Researcher: The target is an ester cyclase from Rhabdothermincola: MPDPQLRRRREAVIEALLEIERTGDLDRLPEVFPHPRYELIGNNRVYDGVEVCTRYLKERRNAFPDYGAELIALYHADDAVIAEAWVTGTHRGRIEGFEPTGKGFRFRAAAFFLFDGDTLTCFRNYFDHATIARQLA

The starting antibody Fv, with each chain numbered sequentially, is: VH: EVQLLESGGRLVQPGGSLTLSCAASGFKLKNASMSWLRQAPGKGLEWVSGIRFFLGRTYYAASVKGRFTISRDNSKNTLYLQMNSLTADDTAVYYCAKRNFFSSKNERDHYWGQGTLVTVSS VL: DIQMTQSPSTLSASVGDRVNITCRASQSILSFLAWYQQKPGKAPKFLMYKTSDLDTGVPSRFSGSGSGTEFTLTISSLQPDDFATYYCQHIFFYPETFGQGTKVEIK

Modeller: All structures and binding effects discussed here are predicted by computation rather than measured in a laboratory.

Researcher: What happens with light Leu30 to Phe and light Phe93 to Glu?

Modeller: Predicted binding is much weaker. In the parent, light Leu30 grazes target Arg9 and Asp118, while light Phe93 lies against target Arg8 and Arg9. The variant has no reliable pose, so contacts cannot explain the drop.

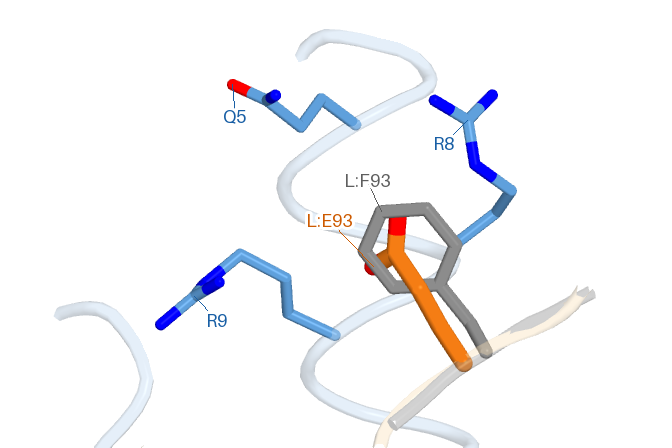
Light Phe93 to Glu beside target Gln5, Arg8 and Arg9, with the old side chain gray, the new one orange and target residues blue. These views use one predicted model apiece and draw its polar contacts as dashes; some don't hold up in repeat predictions, and the text doesn't count them.

Researcher: And heavy Phe54 to Leu with light Phe93 to Glu?

Modeller: This variant underperforms badly in silico. The smaller heavy Leu54 keeps target Glu15, Leu71 and Leu74 but loses Glu11 and Ile14. Light Glu93 forms a salt bridge with target Arg8 but leaves Arg9. Hydrogen bonds to target Glu15 and Asp25 also disappear elsewhere, and neither mutation can be blamed alone.

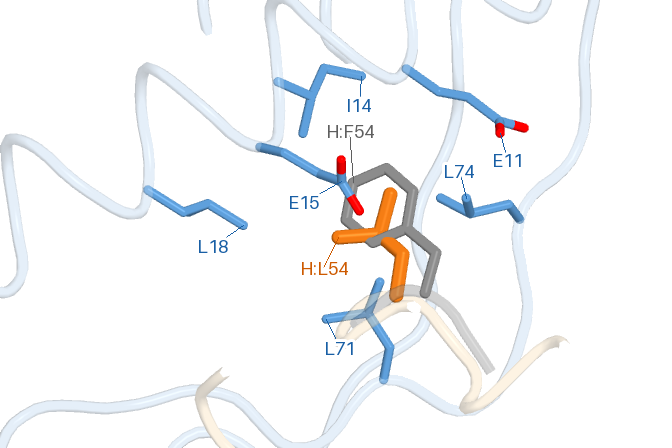
Heavy Phe54 to Leu near target Glu11, Ile14, Glu15, Leu71 and Leu74.

Researcher: What about heavy Ser104 to Asp with light Phe93 to Glu?

Modeller: Predicted binding is sharply reduced. Heavy Ser104 hydrogen-bonds to target Asp25 in the parent, so an aspartate might be repelled there, but no dependable pose confirms this.

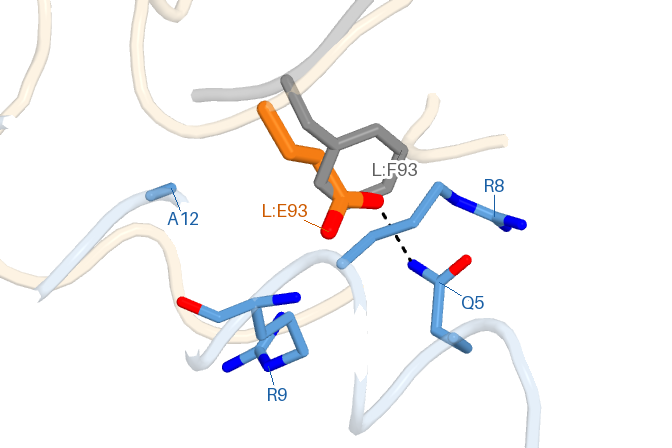
Light Phe93 to Glu near target Gln5, Arg8, Arg9 and Ala12.

Researcher: How do heavy Ser33 to Asn and heavy Phe101 to Gln fare?

Modeller: The pair is predicted to be harmful. Heavy Phe101 covers target Glu15, Ala16 and Glu19, with a backbone hydrogen bond to the last; glutamine keeps only the alanine contact. Heavy Asn33 lacks the serine's hydrogen bond to target Glu15. A broad ring may cover this helix better than a flexible amide.

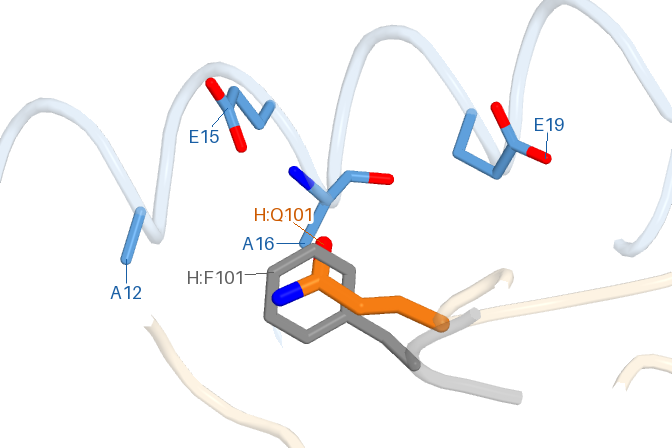
Heavy Phe101 to Gln beside target Ala12, Glu15, Ala16 and Glu19.

Researcher: What of heavy Phe54 to Val with light Phe93 to Glu?

Modeller: Predicted binding is far weaker. The short valine may not span the patch around target Ile14, Leu71 and Leu74 that the ring covers, though without a trustworthy pose that is conjecture.

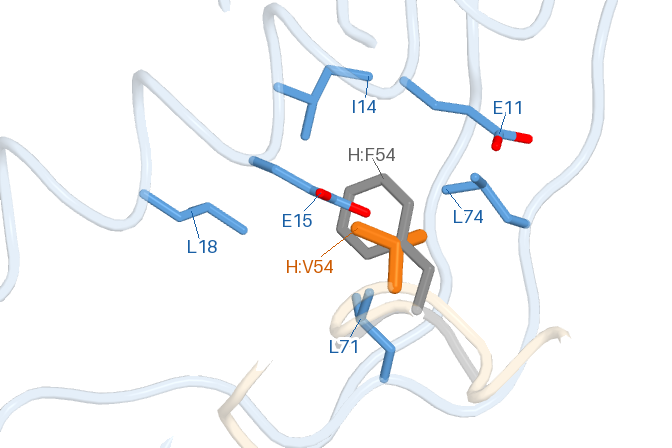
Heavy Phe54 to Val near target Ile14, Leu18, Leu71 and Leu74.

Researcher: And heavy Phe53 to Asp with heavy Phe54 to Tyr?

Modeller: The variant underperforms by a wide margin in silico. Heavy Phe53 rests on target Glu15 and Leu18, whereas aspartate finds no lasting partner. Heavy Tyr54 leaves the hydrophobic patch for target Glu70. Replacing a ring with an acid beside target Glu15 plausibly helps displace the loop.

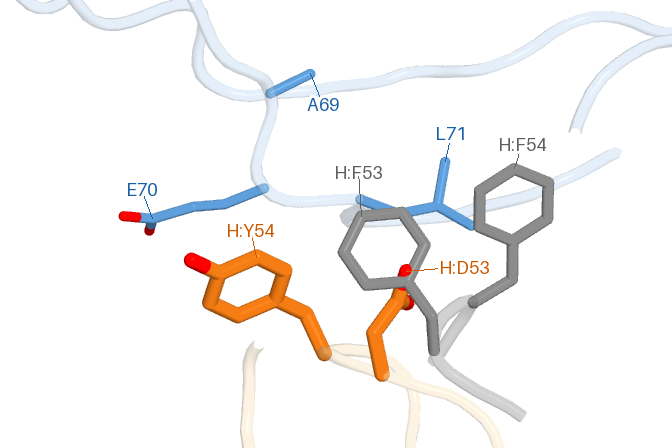
Heavy Phe53 to Asp and Phe54 to Tyr near target Ala69, Glu70 and Leu71, with the old binder laid onto the new pose.

Researcher: What about light Phe93 to Glu with light Tyr94 to Pro?

Modeller: Predicted binding is improved, and this becomes the parent. Light Glu93 preserves the packing against target Arg8 and Arg9, adding a salt bridge to Arg9 and a hydrogen bond to Gln5. Light Pro94 keeps the backbone hydrogen bond to target Arg8 and now also rests against it. The gain comes despite lost heavy-chain salt bridges to target Glu11 and Glu15. Proline may shape the loop so that glutamate suits this basic patch, but the earlier glutamate variants each carry another mutation, so its role is not isolated.

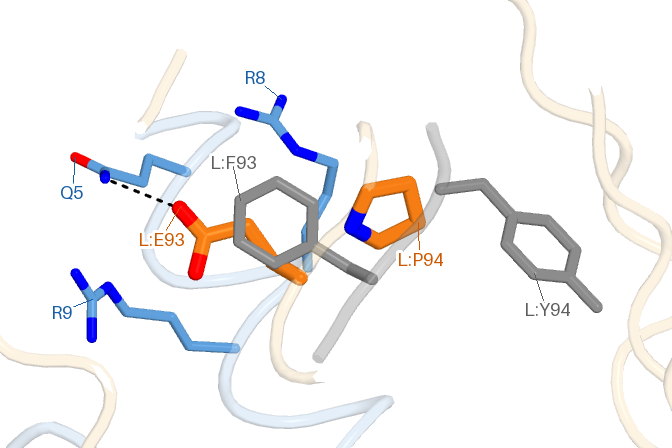
Light Phe93 to Glu and Tyr94 to Pro beside target Gln5, Arg8 and Arg9.

Researcher: From that parent, what do heavy Tyr59 to Arg and heavy Ser104 to Thr do?

Modeller: They are predicted to be very harmful. Heavy Tyr59 leans on target Arg8, which the new arginine hardly reaches, perhaps through charge repulsion. Heavy Thr104 retains a hydroxyl yet loses the hydrogen bond to target Asp25, as does the neighbouring heavy Lys105 backbone.

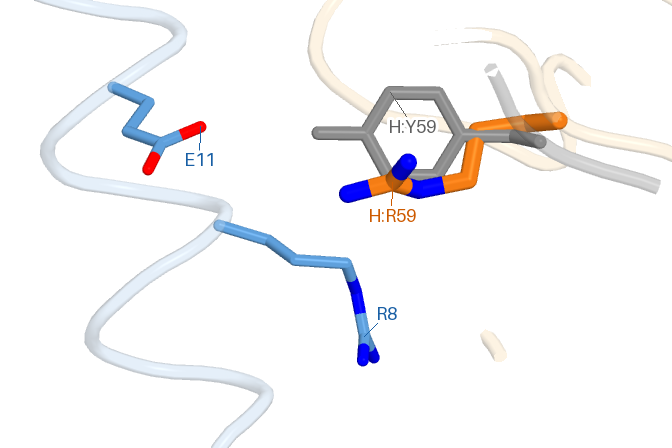
Heavy Tyr59 to Arg near target Arg8 and Glu11.

Researcher: And heavy Phe54 to Lys with heavy Leu55 to Arg?

Modeller: Predicted binding is greatly reduced. Between them, the parent's residues cover target Leu18, Leu71 and Leu74. Charged side chains probably suit these leucines poorly, although no reliable pose emerges.

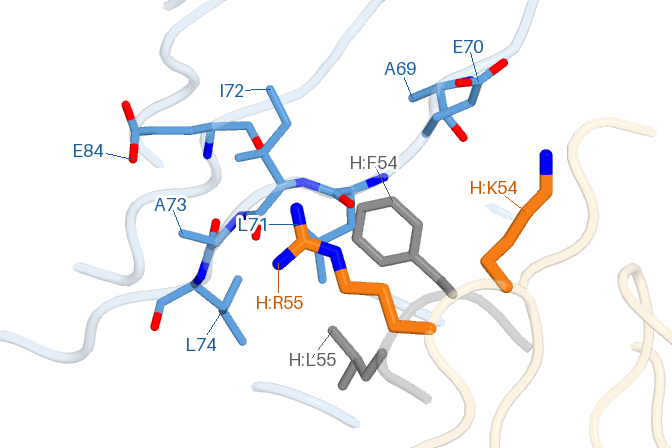
Heavy Phe54 to Lys and Leu55 to Arg near target Glu70, Leu71 and Leu74, with the variant laid onto the parent's pose.

Researcher: How about heavy Ser103 to Glu with light Phe92 to Tyr?

Modeller: In silico, this strongly underperforms the parent. Heavy Glu103 keeps the backbone hydrogen bond to target Arg28. Light Tyr92 stays on target Arg9 and gains a hydrogen bond to Asp118, but gives up Ala12 and Val13. Light-chain backbone bonds to target Arg8 and Arg9 also go, suggesting that accommodating the hydroxyl disturbs the surrounding fit.

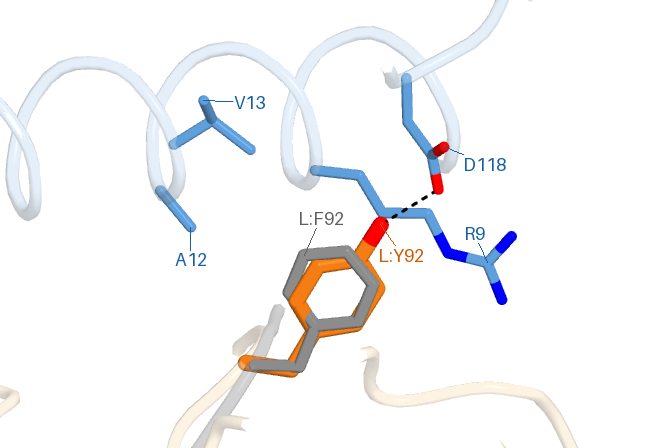
Light Phe92 to Tyr beside target Arg9, Ala12, Val13 and Asp118.

Researcher: What happens with heavy Ser33 to Asn and heavy Phe54 to Leu?

Modeller: Predicted binding is stronger, making this the new parent. Heavy Ser33 has no stable contact in the outgoing parent, while the longer asparagine hydrogen-bonds to target Glu15. Heavy Phe54 there touches only target Leu18 and Leu71; leucine fits against target Glu11, Ile14, Glu15, Leu71 and Leu74, and its backbone bonds to Glu15. Both mutations appear in earlier losing variants, so their value seems to depend on the surrounding sequence.

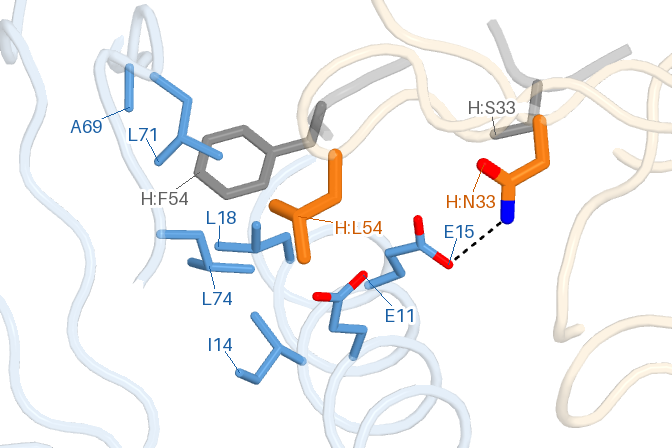
Heavy Ser33 to Asn and Phe54 to Leu near target Glu11, Ile14, Glu15, Leu71 and Leu74.

Researcher: And heavy Asn33 to Tyr with light Asp53 to Gln?

Modeller: Predicted binding is much weaker. Heavy Tyr33 still hydrogen-bonds to target Glu15, but light Gln53 replaces a salt bridge to target Arg28 with a hydrogen bond. Light-chain packing against target Ala16 and Arg8 also goes. The lost charge, the added bulk or both could be responsible.

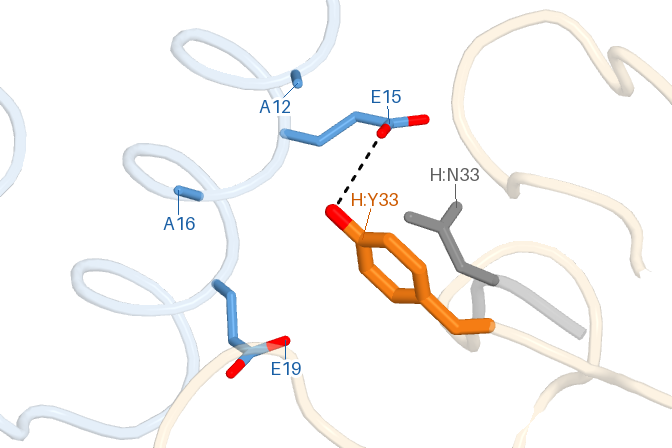
Heavy Asn33 to Tyr near target Ala12, Glu15, Ala16 and Glu19.

Researcher: What of heavy Phe53 to Arg with heavy Ser103 to Pro?

Modeller: That combination is predicted to be highly harmful. Heavy Arg53 abandons the ring's packing on target Glu15 and Leu18 and sits near the like-charged target Arg22. Heavy Pro103 loses the backbone hydrogen bond to target Arg28, and heavy Phe101 and Phe102 lose theirs to target Glu19, possibly because proline distorts the loop.

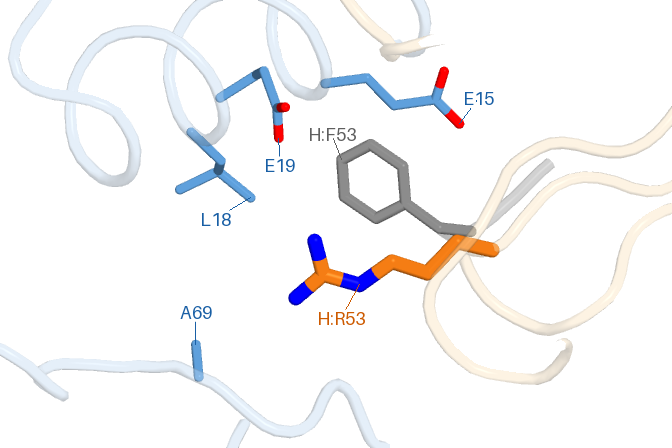
Heavy Phe53 to Arg beside target Glu15, Leu18 and Glu19.

Researcher: How do heavy Lys105 to Asn and light Leu30 to Lys fare?

Modeller: Predicted binding is essentially unchanged, so the parent stays. Light Lys30 forms a salt bridge and a hydrogen bond with target Asp118, which leucine only brushes. Meanwhile, heavy Asn105 and its neighbours lose hydrogen bonds to target Asp25 and Thr23. The gain and loss may cancel.

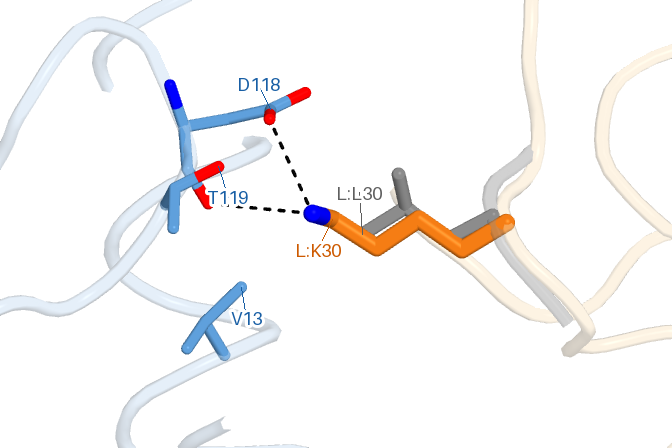
Light Leu30 to Lys near target Val13, Asp118 and Thr119.

Researcher: And heavy Leu55 to Arg with light Pro94 to Arg?

Modeller: This variant underperforms severely in silico. It replaces residues that sit against target Leu71, Ala73 and Leu74, and against target Arg8, respectively. Positive charge may suit neither site, but the pose is too uncertain to tell.

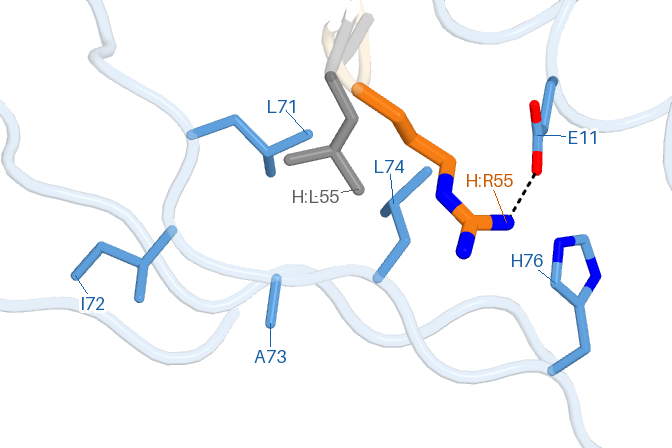
Heavy Leu55 to Arg near target Leu71, Ala73 and Leu74.

Researcher: What about heavy Leu54 to Asp with heavy Phe101 to Leu?

Modeller: Predicted binding is sharply reduced, with no dependable pose. Aspartate would face a hydrophobic patch flanked by target Glu11 and Glu15, and leucine may not match the ring's coverage of target Ala12, Glu15, Ala16 and Glu19.

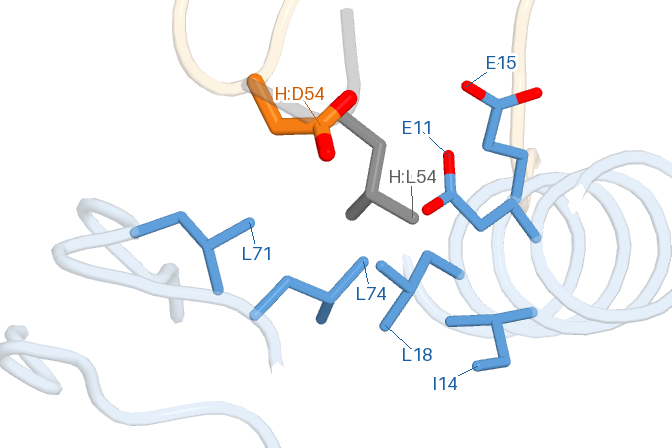
Heavy Leu54 to Asp near target Glu11, Ile14, Glu15 and Leu71, with the variant laid onto the parent's pose.

Researcher: Which design is best overall?

Modeller: The one carrying heavy Ser33 to Asn, heavy Phe54 to Leu, light Phe93 to Glu and light Tyr94 to Pro. Its predicted binding is far stronger than the starting design's, with a confidently modelled interface.

Its sequence is: VH: EVQLLESGGRLVQPGGSLTLSCAASGFKLKNANMSWLRQAPGKGLEWVSGIRFLLGRTYYAASVKGRFTISRDNSKNTLYLQMNSLTADDTAVYYCAKRNFFSSKNERDHYWGQGTLVTVSS VL: DIQMTQSPSTLSASVGDRVNITCRASQSILSFLAWYQQKPGKAPKFLMYKTSDLDTGVPSRFSGSGSGTEFTLTISSLQPDDFATYYCQHIFEPPETFGQGTKVEIK

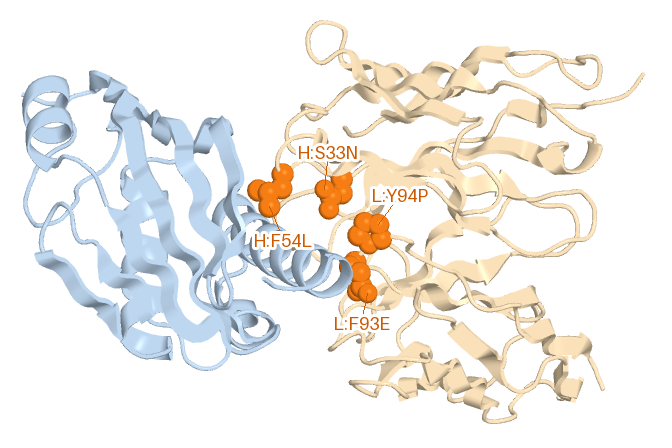
The final complex, with the target pale blue, the binder pale orange and side chains that differ from the start as orange spheres.

Researcher: So what does this target want from a binder?

Modeller: The predictions favor hydrophobic side chains at heavy positions 53 to 55, here Phe, Leu and Leu, over target Ile14, Leu18, Leu71 and Leu74. They favor phenylalanines at heavy 101 and 102 and light 92 along the helix bearing target Ala12 and Ala16, though heavy 102 is never varied.

Around that core, they favor matched polar partners: heavy Asn33 for target Glu15, a small heavy Ser104 for target Asp25, light Asp53 for target Arg28, and light Glu93, accompanied by Pro94, for target Arg8 and Arg9.

They disfavor charges at heavy 53 to 55, arginines facing target Arg8, and changes that break the third heavy loop's backbone bonds to target Glu19. Because every variant combines two mutations, these preferences for individual positions remain inferences.